# Reading a nanobody interface, one side chain at a time

Our target is a regulatory protein from the Streptomycetaceae, or possibly one domain of it. The site we are looking at is a stretch of beta strands with loops around them.

Here is the target: MKTMPIDQSQAMLILASESRPHFKDRDGQQPAIDRATGAHLHLVDVMFAFNGRAEVITVKVPEPGLGKGLKVGLPVVFTGLVASAWENEINGKDRHGISLRADAVTAKAGA

And here is the starting nanobody: QWQLVESGGGLVQAGGSLRLSCTASGFTYRILAMAWYRQTAGNEREWVAFIFTNGRTAYAKSVKGRFTISRDNAKNTVYLQMNSLKPEDTAVYYCATAESDGGRKAIRHWGQGTPVTVSS

The target's strands offer hydrophobic side chains, including I14, M47 and V56, among polar ones such as D45, R53 and T58. Its loops contribute A16, R20, R26 and the run from K71 to L74.

Every structure and effect I describe is computed, not measured. Each step mutates the binder and is compared with the parent sequence, meaning the best design so far.

## CDR2 and the target's K71–L74 loop

We begin with R56Y, which is predicted to bind more weakly. The binder's R56 lies against target G73 and L74 and hydrogen-bonds to the backbone of V72. The tyrosine variant has no reliable pose, so I can only infer that a rigid ring is a poor substitute for a flexible chain tipped with hydrogen-bond donors.

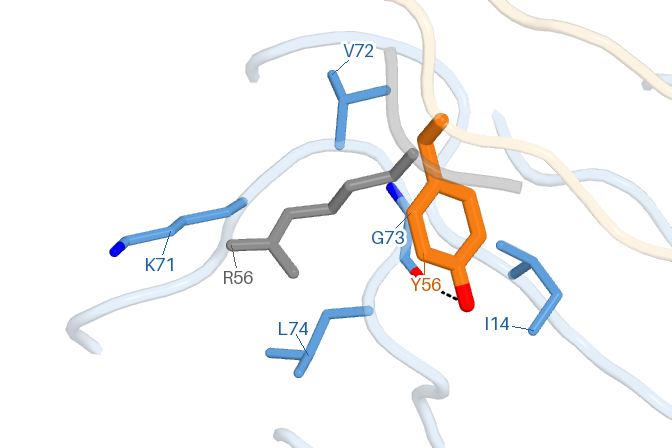
R56Y near target I14 and K71–L74, with the old side chain gray, the new one orange and target residues blue. These views use one predicted model apiece and draw its polar contacts as dashes; a bond that most other predictions lack is treated as absent in the text.

Next is Y59F, a predicted loss. This CDR2 residue only grazes target M12, with or without its hydroxyl, so the contacts don't explain the result.

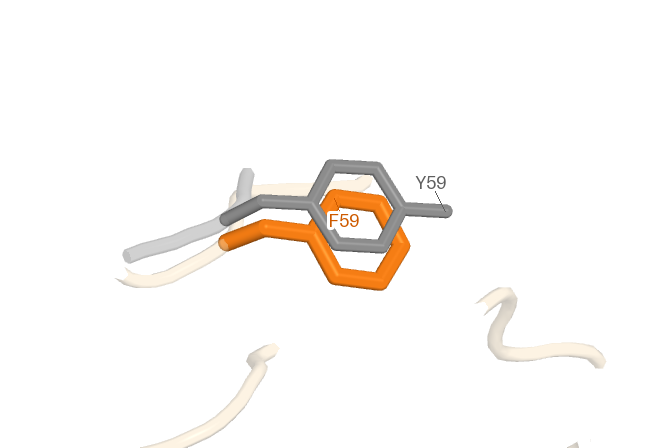
Y59F, with no target residue near enough to draw.

Now take R56G/S100D/A106F: the computed effect is strongly unfavorable. Besides removing the arginine, this step changes two CDR3 residues: S100, which hydrogen-bonds to target D45 and T58, and A106, which rests on target V56. An aspartate beside D45 could be repelled, but the variant's placement is uncertain and we can't apportion the blame.

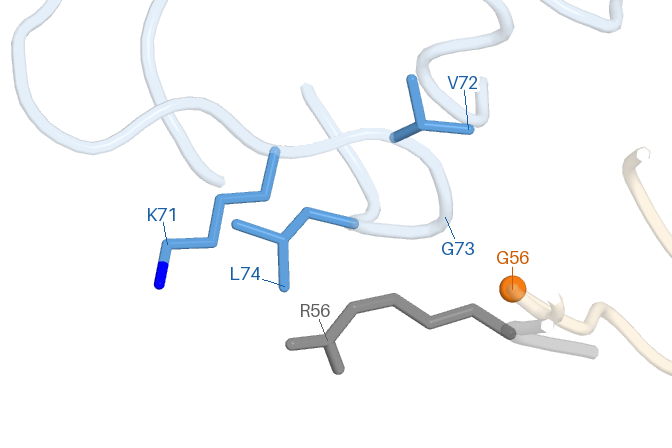
R56G beside target K71–L74.

F52M, on its own, is predicted to bind much more weakly. The binder's F52 sits among target I14, A16, M47, V72 and G73. Methionine is hydrophobic too, yet gives no dependable pose, which suggests that this patch needs the ring's broad, flat shape.

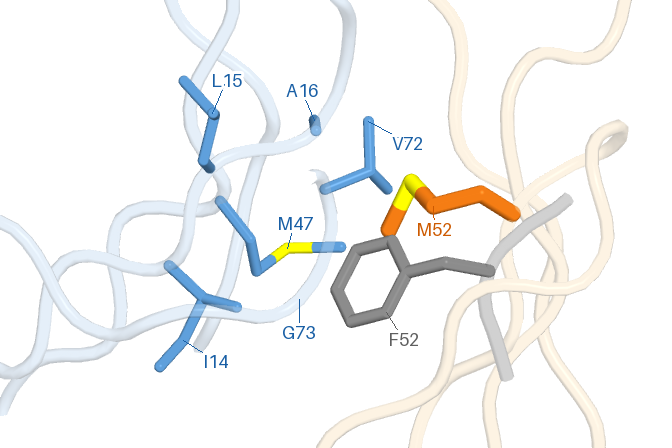
F52M among target I14, A16, M47, V72 and G73.

Two residues along, N54M brings a large predicted loss. The binder's N54 touches target V72 and hydrogen-bonds to its backbone. Methionine cannot donate such a bond, which may be why the complex becomes poorly defined.

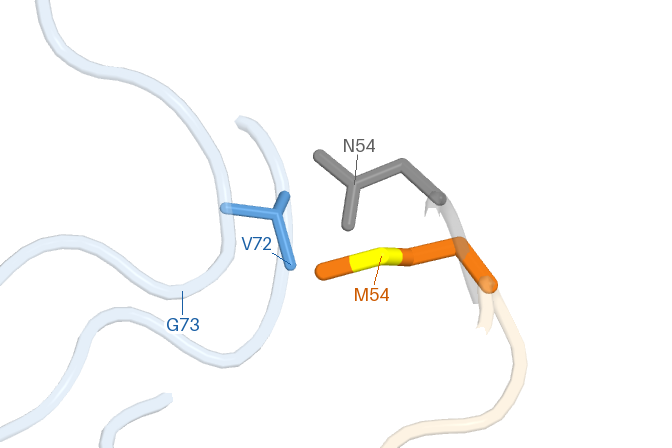
N54M next to target V72 and G73.

What about R56L? It is computed to be very unfavorable. Leucine might seem a natural neighbor for target L74, but it lacks arginine's reach and its bond to the V72 backbone. That reading is an inference, since no trustworthy pose emerges.

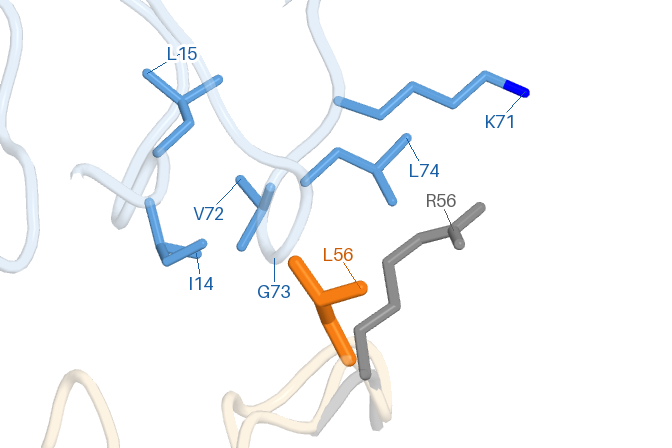
R56L, laid onto the parent's pose, near target I14, L15 and K71–L74.

With F52Y/G102Y/A106R, predicted binding is far weaker. The mutations add a hydroxyl to the ring in the hydrophobic patch, enlarge a glycine that skims target R20 and L43, and put a charge where alanine meets target V56. Any of these could matter, and the new contacts are unresolved.

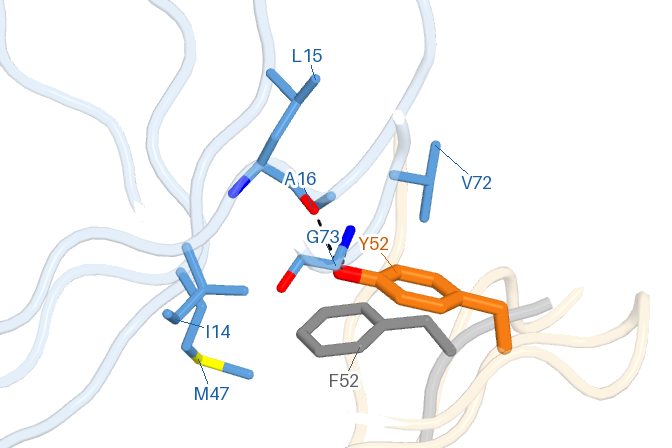
F52Y among target I14, A16, M47, V72 and G73.

Then comes N54H, a large predicted loss. Histidine can donate a hydrogen bond, but like methionine it leaves the binder without a settled position. So asparagine's size and geometry against target V72 probably matter, beyond polarity alone.

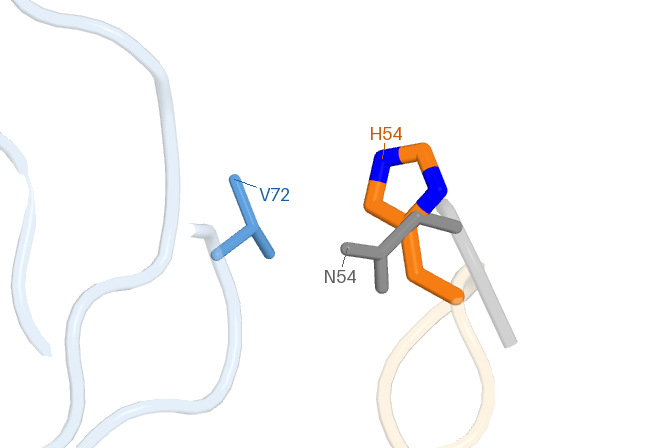
N54H beside target V72.

F52N/R56W/G102L is predicted to bind much more weakly. The binder gives up both its phenyl ring against target I14 and M47 and its arginine along the loop, while CDR3 gains bulk near target R20. Without a credible pose, we can't separate these effects.

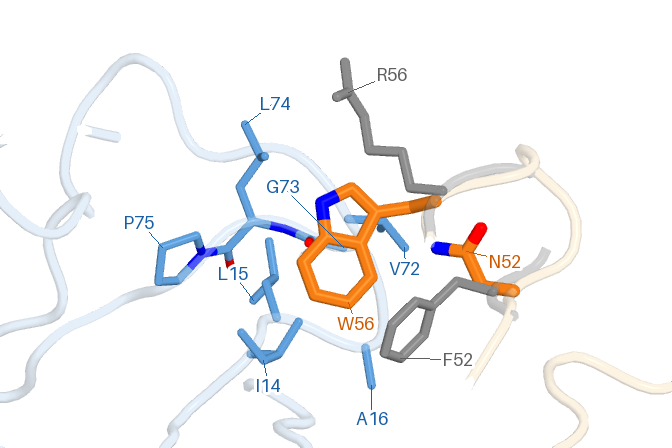
F52N and R56W, laid onto the parent's pose, near target I14–A16 and V72–P75.

R56Y/R104F/R108W is computed to be strongly unfavorable. In the parent sequence, R104 has no lasting target contact, while R108 lies against target E55 and hydrogen-bonds to the A54 backbone. The variant can't be placed reliably, but its loss exceeds that of R56Y alone, so the CDR3 pair probably adds a cost.

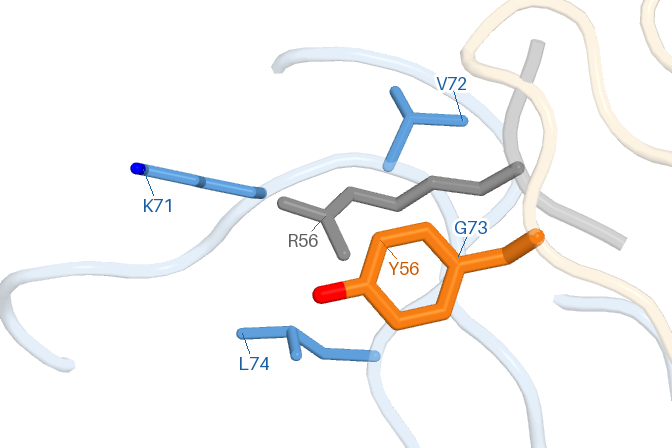
R56Y beside target K71–L74.

## The CDRs around target A16, D45 and V56

Still working from the starting sequence, we come to T53S/R104H/K105P, which is predicted to bind more tightly. None of the old side chains holds a steady target contact. Now P105 sits against target D45 and V56, H104 brushes T58, and S53 stays out of contact.

Elsewhere, binder E46 gains contact with target G52, while binder L32 and F52 lose their packing against D45 and M47, respectively, and binder R108 loses its bond to A54. Proline may stiffen CDR3 in a useful shape, but no variant isolates it. All three mutations go forward into the parent sequence.

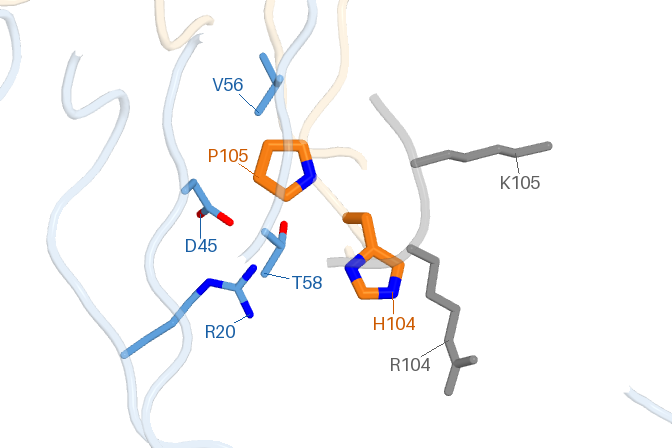
K105P and R104H near target R20, D45, V56 and T58, with the old binder laid onto the new pose.

In CDR1, L32Q gives a large predicted loss. The leucine makes only glancing contact with target A16 and S17, and the glutamine variant has no clear pose. Such light contacts don't account for so big an effect; perhaps leucine also supports the binder's own loops.

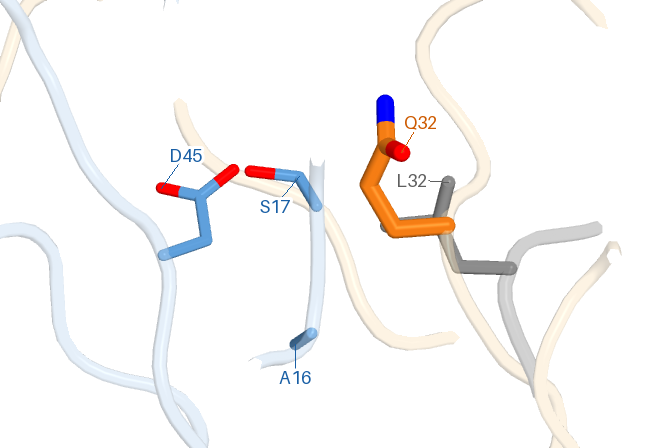
L32Q near target A16, S17 and D45.

F52L/R56Y/A106V is predicted to bind more weakly. The binder shifts, and L52 keeps target A16 and V72 but loses I14 and G73. Y56 meets I14 and G73, whereas the arginine lies along K71, G73 and L74, despite K71's like charge. V106 gains packing against target D45 and V56 and a backbone hydrogen bond to T58. Notice that a design can add contacts in one place and still lose overall.

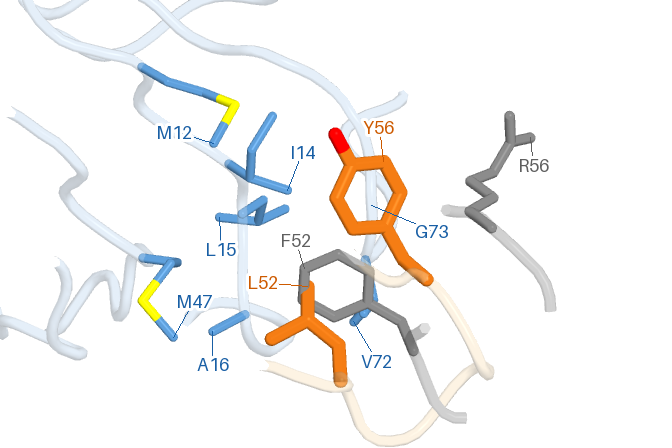
F52L and R56Y near target I14, A16, M47, V72 and G73.

## CDR3 and the target's R20–R26 loop

Our next step is G103Y, and the predicted gain is large. The glycine just reaches target R20; the tyrosine lightly touches R20, R26 and T58. Meanwhile, binder F52 regains target M47, and P105 picks up target I57. Aromatic rings pair well with arginines, and replacing glycine restricts a loop, but these faint contacts explain the gain only in part. Y103 joins the parent sequence.

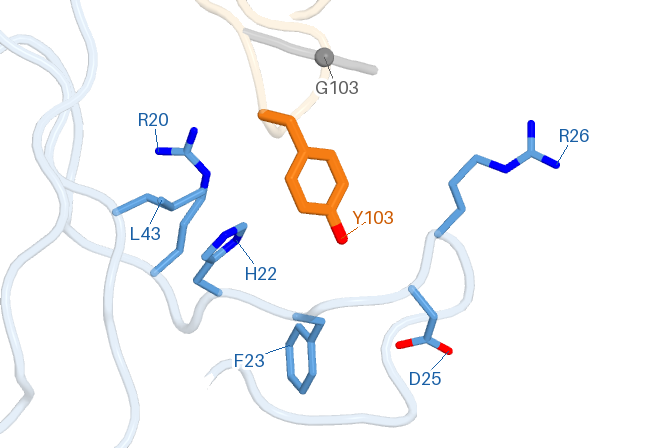
G103Y near target R20, H22, F23, D25, R26 and L43, with the old binder laid onto the new pose.

## Target I14, M47 and their surroundings

Back in CDR2, A58V is computed to be favorable. Alanine scarcely reaches target I14, whereas valine packs against both I14 and M47, plausibly filling spare room on that hydrophobic surface. Binder F50 also settles against target A54, and Y103 against R26. We carry V58 forward.

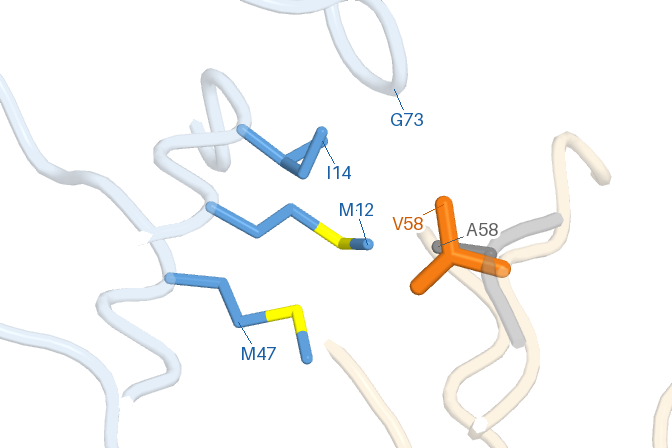
A58V among target M12, I14, M47 and G73.

L32I/F52S/P105Y is predicted to bind far more weakly. It reshapes a lightly contacting leucine, removes the ring from the hydrophobic patch, and replaces a proline now resting on target T58. The resulting pose is uncertain. F52S is a reasonable suspect given F52M, though this step doesn't single it out.

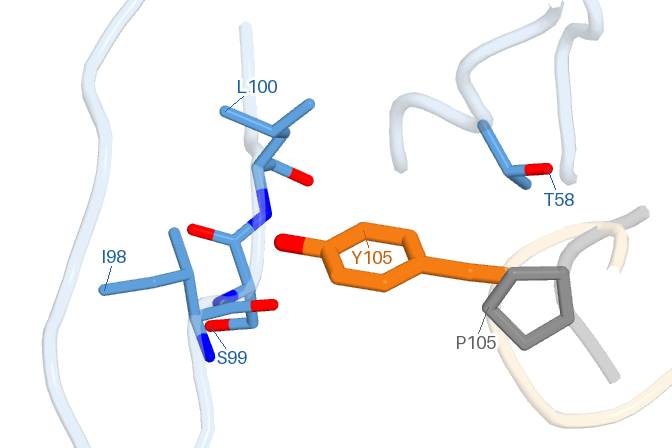
P105Y near target T58, I98, S99 and L100.

R56F comes out as a predicted loss. Arginine spans target K71, G73 and L74 and hydrogen-bonds to the V72 backbone; phenylalanine keeps only G73. As with tyrosine and leucine, the likely shortfall is the missing long, flexible donor.

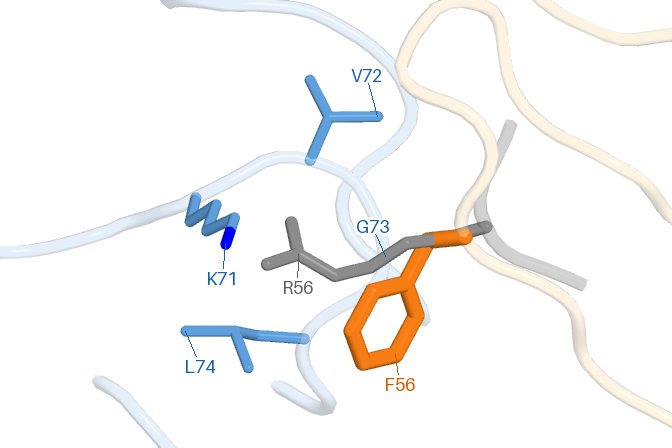
R56F beside target K71–L74.

## The interface as a whole

The best design carries T53S/A58V/G103Y/R104H/K105P. It has a confidently modelled interface and is predicted to bind much more tightly than the start.

Its sequence is: QWQLVESGGGLVQAGGSLRLSCTASGFTYRILAMAWYRQTAGNEREWVAFIFSNGRTVYAKSVKGRFTISRDNAKNTVYLQMNSLKPEDTAVYYCATAESDGYHPAIRHWGQGTPVTVSS

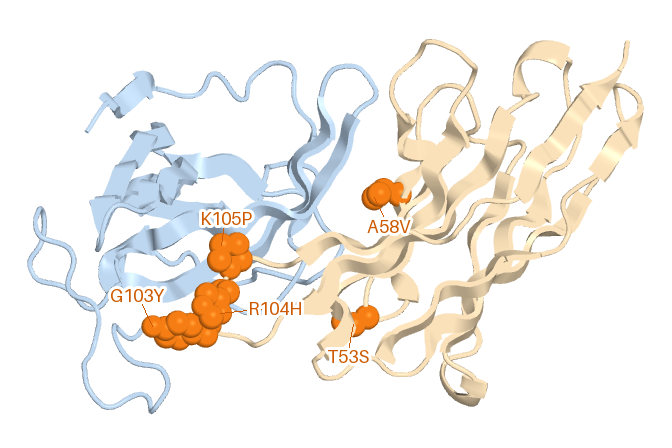
The final complex, with the target pale blue, the binder pale orange and side chains that differ from the start as orange spheres.

So what does this target want? In CDR2, the predictions favor phenylalanine at 52 and valine at 58 against target I14 and M47, with asparagine at 54 and arginine at 56 bonding to the V72 backbone. In CDR3, they favor tyrosine at 103 against target R26, and proline at 105 against T58, though the proline's support comes only alongside S53 and H104.

The modelled interface also rests on positions these steps never vary. Binder W47 and F50 cover target M47 and A54, binder Y37 bonds to the A54 backbone, and binder E44 forms a salt bridge with target R53.

The predictions argue against trading the binder's F52 ring for a flexible chain, putting longer or bulkier residues at 54, or placing hydrophobic or aromatic ones at 56. They also favor keeping L32 and Y59, however lightly those two touch the target.